# Substitutions in a nanobody against a Pseudomonas DUF4440 domain-containing protein

Target sequence: MAQNHLFDCGAVFVSKGIVHLCGSPAAAHEIFAPLLERHCCGDFGVAGEEIVETNLAVLAHEGEIRSTYLVSLAEDDQPILMMLTTVVGHHTTRFHLPGE

Starting nanobody: EVQLVESGGGLVQPGGSLRLSCAASGSTSGVVYMAWYRQAPGKGRELVAGIEDDGSTKYADSVKGRFTISRDNAKNTLYLQMNSLRPEDTAVYYCAFFKLLEDGTNYRLYWGQGTLVTVSS

Modelled complex:
Amino acid sequence: MAQNHLFDCGAVFVSKGIVHLCGSPAAAHEIFAPLLERHCCGDFGVAGEEIVETNLAVLAHEGEIRSTYLVSLAEDDQPILMMLTTVVGHHTTRFHLPGE
Amino acid sequence: EVQLVESGGGLVQPGGSLRLSCAASGSTSGVVYMAWYRQAPGKGRELVAGIEDDGSTKYADSVKGRFTISRDNAKNTLYLQMNSLRPEDTAVYYCAFFKLLEDGTNYRLYWGQGTLVTVSS
Repeated sequence: MAQNHLFDCGAVFVSKGIVHLCGSPAAAHEIFAPLLERHCCGDFGVAGEEIVETNLAVLAHEGEIRSTYLVSLAEDDQPILMMLTTVVGHHTTRFHLPGE
Repeated sequence: EVQLVESGGGLVQPGGSLRLSCAASGSTSGVVYMAWYRQAPGKGRELVAGIEDDGSTKYADSVKGRFTISRDNAKNTLYLQMNSLRPEDTAVYYCAFFKLLEDGTNYRLYWGQGTLVTVSS
């Protein structure tokens, strides 16, 4: 685990919805990799103060750590929301769309 | 599942060459993207080169013309040929495989443990 990571992201999964919106597995990977680093280092994106406080409390307990990011896929497109969710007790992290 | 083991790192002088290998064990059906990343001390991981299942490749600007990514599907092995090495190429190099799972709903990212490349006189 990198020295600045707040938690172990464990096994990492990416939804087909993410890959479809990004256009290809390669494109999804290029978007995903920096977001994973931000997530594991405690940069939870556009999450509000309540979510940040909840995430930090989970580091000492069981639960989910959630990040939400605004991602622009193309110039002039409205940004879309993409999420990273870590389930601490299962040692898994999912990169997914809202509602997935 | 898939396990990845990198090899081929070492100490080399500027201008030298190294060839990194990433051997995959386990089921590699469904792998759609493979890449090399590197992480220098105190920095985040950065993409070095990637290859898609159709053979399309991509390189970071800092390595274009010097590094070549390739794969051997029969051996389930990913390679990175690194030529004209510079001190700024010093890093731990990681391979990554991106696999569509058999449930058809998710992809899983696999990383190796990394192999150290040091470029110094």

The site spans a target strand, Val12 to Val14, and a helical surface that includes Lys16, Val19, Pro25, Ala26 and His29. The nanobody's CDR3 pairs with the strand through backbone hydrogen bonds, while CDR1, CDR2 and the framework meet the helical surface. Numbering is sequential along each chain.

All structures and effects on binding described here are computed rather than measured. Each trial modifies the working design, the best so far, and is compared with it.

## Trial 1: V32L/Y107P/L109E

Binder Val32 touches target Pro25, while Tyr107 and Leu109 pair with the target backbone at Val14 and Val12. The variant scores far below the working design and has no reliable pose. Proline lacks a backbone NH and glutamate brings charge to a nonpolar patch, so either could disturb the pairing.

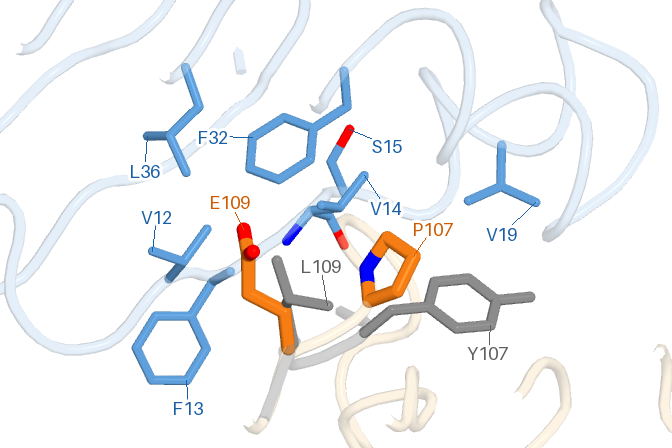
Y107P/L109E overlaid on the earlier pose near target Val12 and Val14, with old side chains gray, new ones orange and target residues blue. These views use one predicted model apiece and draw its polar contacts as dashes; a bond that most other predictions lack is treated as absent in the text.

## Trial 2: Y107N

Binder Tyr107 also rests against target Lys16 and Val19. Asparagine here scores far below the working design. No convincing complex emerges, suggesting that a small polar side chain cannot replace the ring's packing.

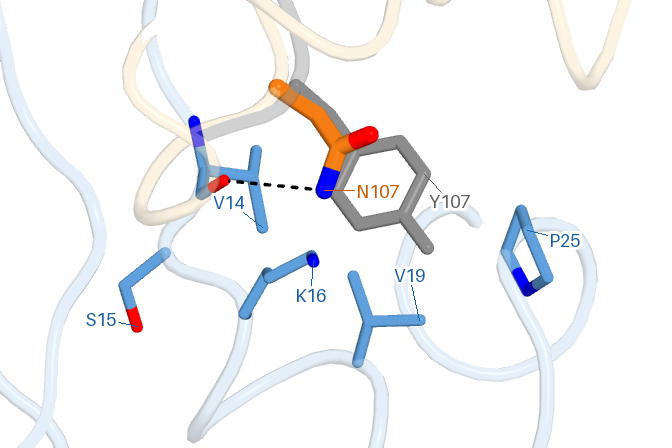
Y107N beside target Val14, Lys16 and Val19.

## Trial 3: Y107H

The same tyrosine, lying against target Lys16 and Val19, becomes histidine. The result is about level with the working design, which keeps tyrosine. Histidine loses the Lys16 contact but holds target Val14 and Val19, so a flat ring may be what matters most.

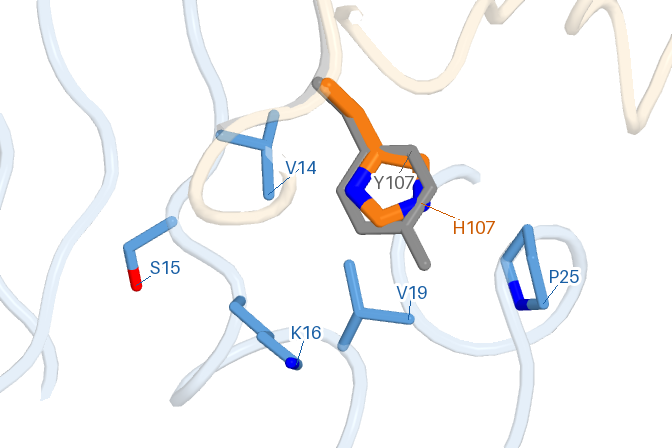
Y107H with target Val14, Lys16 and Val19.

## Trial 4: Y33G/E52V/F98R

Binder Tyr33 and Glu52 meet target Ala26, and Phe98 sits among target Val14, Val19, Pro25 and His29. Together the substitutions score far below the working design. The pose is uncertain, plausibly because two rings are lost and a charge enters a largely hydrophobic patch.

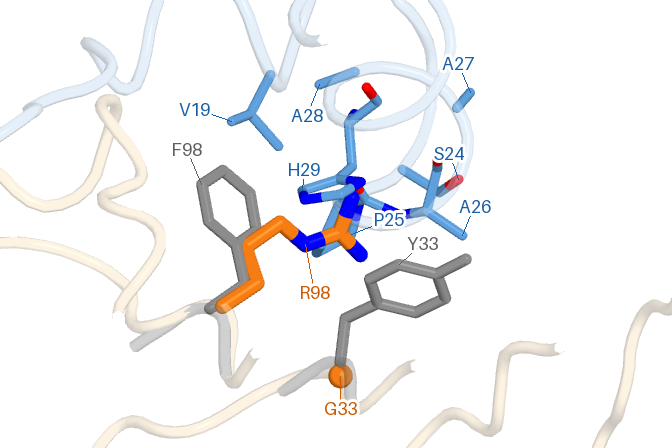
Y33G/F98R overlaid on the earlier pose near target Val19, Pro25 and His29.

## Trial 5: L100W/G104W

Binder Leu100 touches target Lys16, to which the Gly104 backbone makes a hydrogen bond. With two tryptophans, the nanobody scores far below the working design and cannot be placed reliably. The loop may lack room for them, or may need glycine's flexibility.

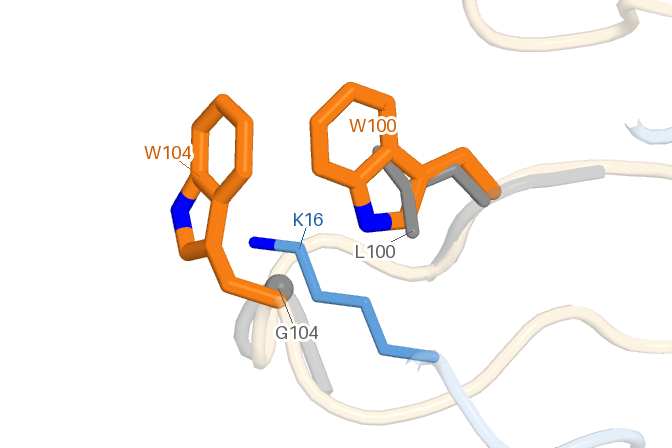
L100W/G104W around target Lys16.

## Trial 6: Y33M/N106D/Y107F

Binder Tyr33 contacts target Ala26 and His29, Asn106 only grazes target residues 14 to 16, and Tyr107 covers target Lys16 and Val19. This combination scores above the working design and replaces it.

Asp106 forms a salt bridge with target Arg94 and lies against Phe13 and Val14. Binder Met33 additionally reaches target Pro25, and Phe107 preserves tyrosine's contacts, although Thr105 loses its backbone bond to target Lys16. The new charge pair is a plausible source of the gain, but no substitution is tested alone.

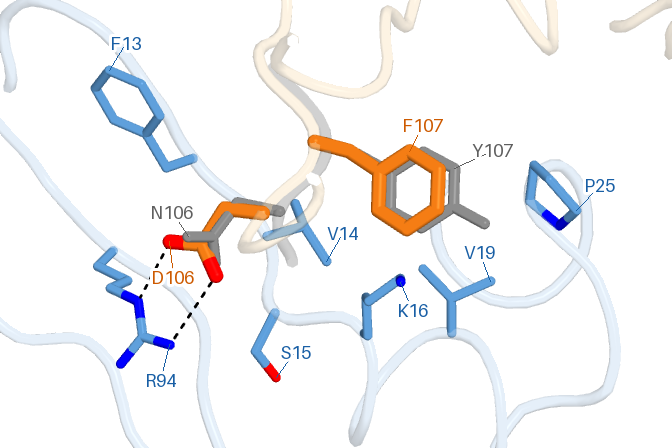
N106D/Y107F with target Val14, Val19 and Arg94.

## Trial 7: K58R/L100F/L109R

Binder Lys58 forms a salt bridge with target Glu30, Leu100 now just brushes target Lys16, and Leu109 contacts target Val12 and Phe32. The variant scores far below the working design, without a dependable pose. A long, charged arginine beside Val12 and Phe32 is one possible cause.

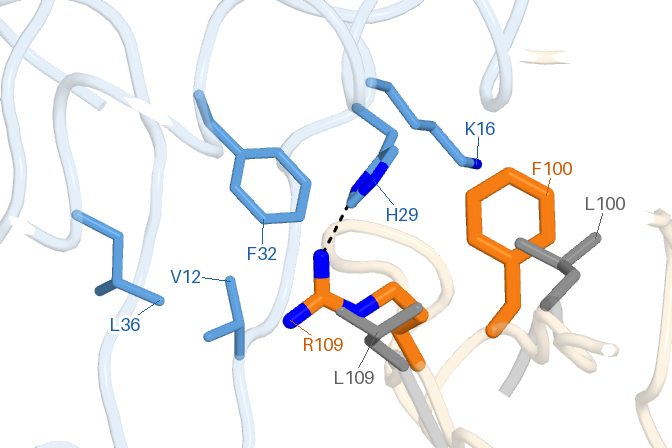
L100F/L109R near target Val12, Lys16 and Phe32.

## Trial 8: G104W/F107E/R108L

Binder Gly104, Phe107 and Arg108 engage target Lys16, Val19 and Phe13, respectively. Replacing all three puts the score far below the working design's, and the placement is unresolved. Loss of the ring at 107 may be enough, given the asparagine result.

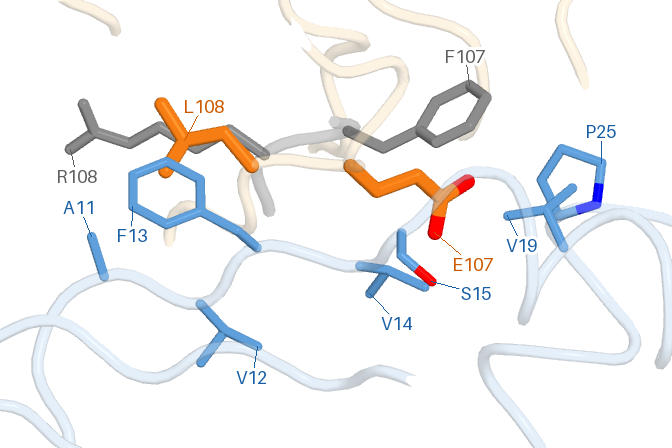
F107E/R108L beside target Phe13, Val14 and Val19.

## Trial 9: L101F/R108P

Binder Leu101 and Arg108 both lean on target Phe13. The new pair scores far below the working design and yields no trustworthy complex. Proline may distort the backbone between the binder's strand-pairing residues, 107 and 109.

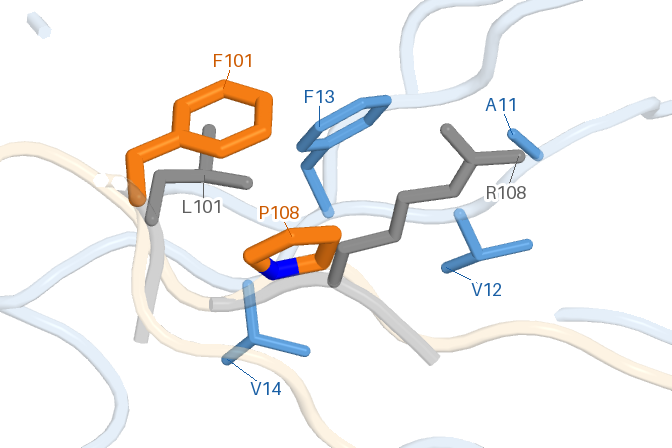
L101F/R108P along target Ala11 to Val14.

## Trial 10: L100V

Binder Leu100 has only marginal contact with target Lys16. Valine scores far below the working design. It makes no consistent target contact, and binder Lys58 loses target Ala26. These small changes hardly explain the drop; perhaps the β-branched side chain alters the shape of CDR3.

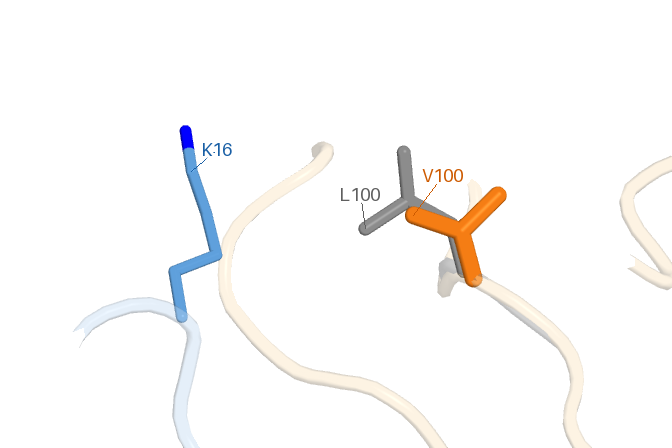
L100V near target Lys16.

## Trial 11: M33F/E52D/T105G

Binder Met33 touches target Pro25, Ala26 and His29, Glu52 hydrogen-bonds to target Ser24 and Ala26, and Thr105 skims target Lys16. The variant scores about the same as the working design and is not kept. Phe33 retains target Ala26 and His29, while the shorter Asp52 has no stable contact, suggesting that Glu52's bonds are dispensable here.

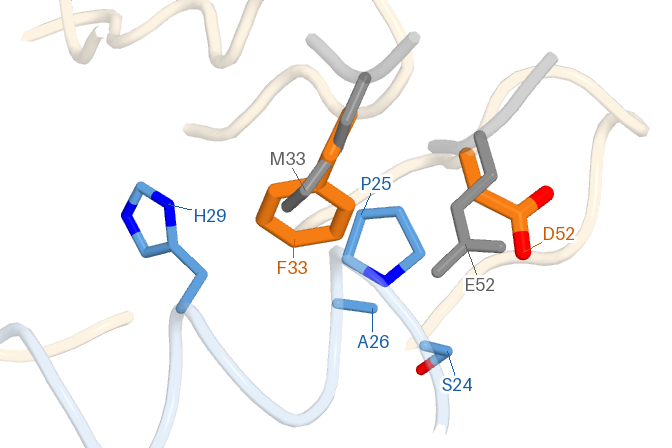
M33F/E52D with target Ser24, Pro25, Ala26 and His29.

## Trial 12: K58F

Binder Lys58 touches target Ala26 and pairs with the charge of Glu30. Phenylalanine scores above the working design and is carried forward.

The ring contacts only target Ala26. The salt bridge disappears, as do binder Tyr37's hydrogen bond to target His29 and its contact with Ala33, while binder Gly42 gains a backbone bond to target Met1. Covering alanine with a nonpolar ring may be worth more than a salt bridge competing with water, though the contacts leave this open.

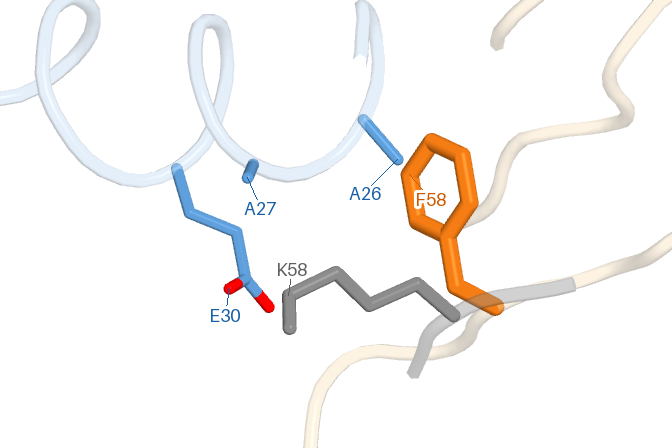
K58F beside target Ala26, Ala27 and Glu30.

## Trial 13: T105D/L109F

In the working design, Thr105 and Leu109 make backbone bonds to target Lys16 and Val12. The double substitution scores far below it. Asp105 keeps its bond, but Phe109 leaves target Val12 for His29 and Phe32. The bulky ring probably pulls this end of CDR3 off the strand.

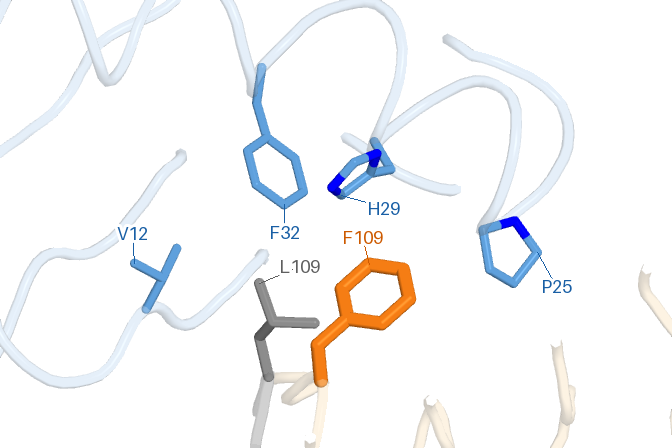
L109F among target Val12, His29 and Phe32.

## Trial 14: M33Y

Binder Met33 spans target Pro25, Ala26 and His29. Restoring the original tyrosine scores far below the working design. Tyr33 misses target Pro25, and binder Gly42 and Glu52 lose their bonds to the target backbone, although Tyr37 regains its bond to target His29. The losses may contribute, but do not clearly explain so large a drop.

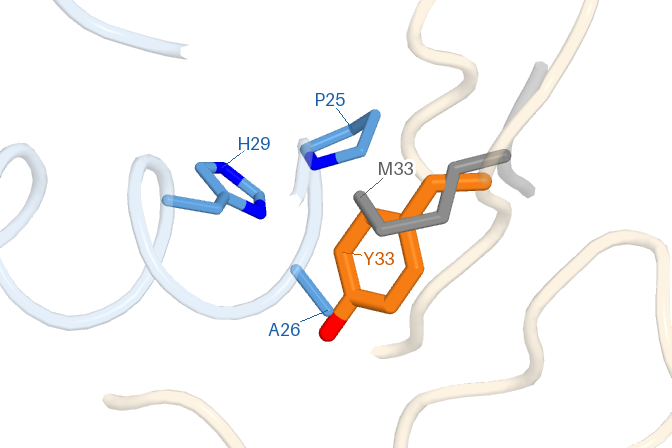
M33Y against target Pro25, Ala26 and His29.

## Trial 15: D106N/F107L/L109F

Binder Asp106 pairs with target Arg94, while Phe107 and Leu109 hold the target strand. This set scores far below the working design, with no well-defined pose. The lost charge, the lost ring and the extra bulk at 109 could each contribute.

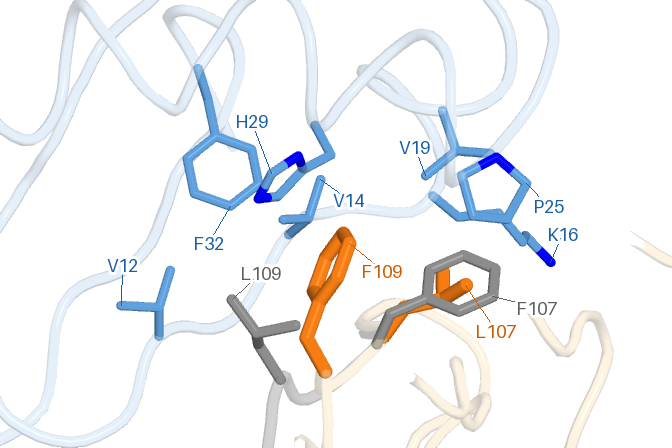
F107L/L109F near target Val12, Val14, Val19 and Phe32.

## Trial 16: E52L/F98L

Binder Glu52 bonds to the backbone of target Ala26, and Phe98 contacts target Val14, Val19, Pro25 and His29. Leucines at both positions score far below the working design, leaving the binding mode uncertain. Leucine may be too small to stand in for Phe98, though its effect is not isolated.

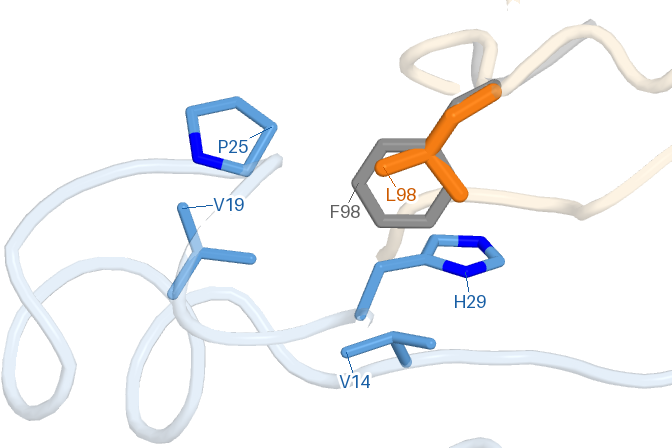
F98L among target Val14, Val19, Pro25 and His29.

## Trial 17: M33Y/L109S

Binder Met33 lies on target Pro25, Ala26 and His29, and Leu109 meets target Val12 through both packing and a backbone bond. The variant scores above the working design and takes its place.

Ser109 keeps that backbone bond, adds a hydrogen bond to target His29 and touches Phe32. Binder Tyr37 now bonds to both the side chain and backbone of target His29, while Tyr33 again misses target Pro25. Because M33Y alone scores far lower, L109S accounts for the recovery in this background. Its small hydroxyl side chain probably reaches the histidine without straining the strand pairing.

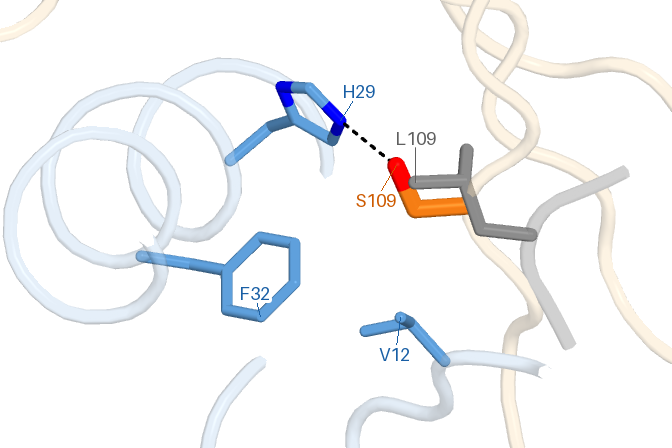
L109S with target Val12, His29 and Phe32.

## The resulting design: K58F/N106D/Y107F/L109S

The best design overall scores far above the starting nanobody and has a confidently predicted interface. Position 33 is back to tyrosine.

Final sequence: EVQLVESGGGLVQPGGSLRLSCAASGSTSGVVYMAWYRQAPGKGRELVAGIEDDGSTFYADSVKGRFTISRDNAKNTLYLQMNSLRPEDTAVYYCAFFKLLEDGTDFRSYWGQGTLVTVSS

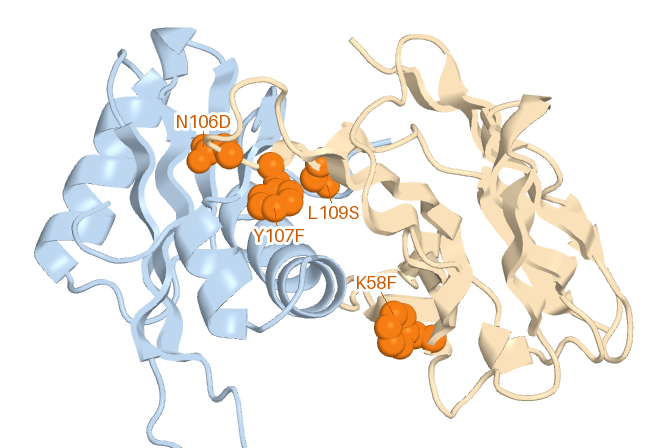
The final complex, with the target pale blue, the binder pale orange and the K58F/N106D/Y107F/L109S side chains as orange spheres.

## What this target wants from a binder

The predictions favor a CDR3 whose residues 107 and 109 pair with the backbone of target Val14 and Val12. They favor an aromatic ring at 107 over target Val19 and, at least alongside Tyr33, a small hydrogen-bonding serine at 109 near target His29. Phenylalanine is preferred to lysine at 58, against target Ala26. Aspartate at 106 facing target Arg94, and Phe98 in the hydrophobic center, also appear favorable, though that evidence comes from combined substitutions.

In the binder, the predictions argue against asparagine at 107, valine at 100, and Tyr33 with Leu109 once Phe58 is present. Less directly, they also disfavor proline in the paired strand, tryptophan at 104, and bulky aromatic or charged side chains at 109.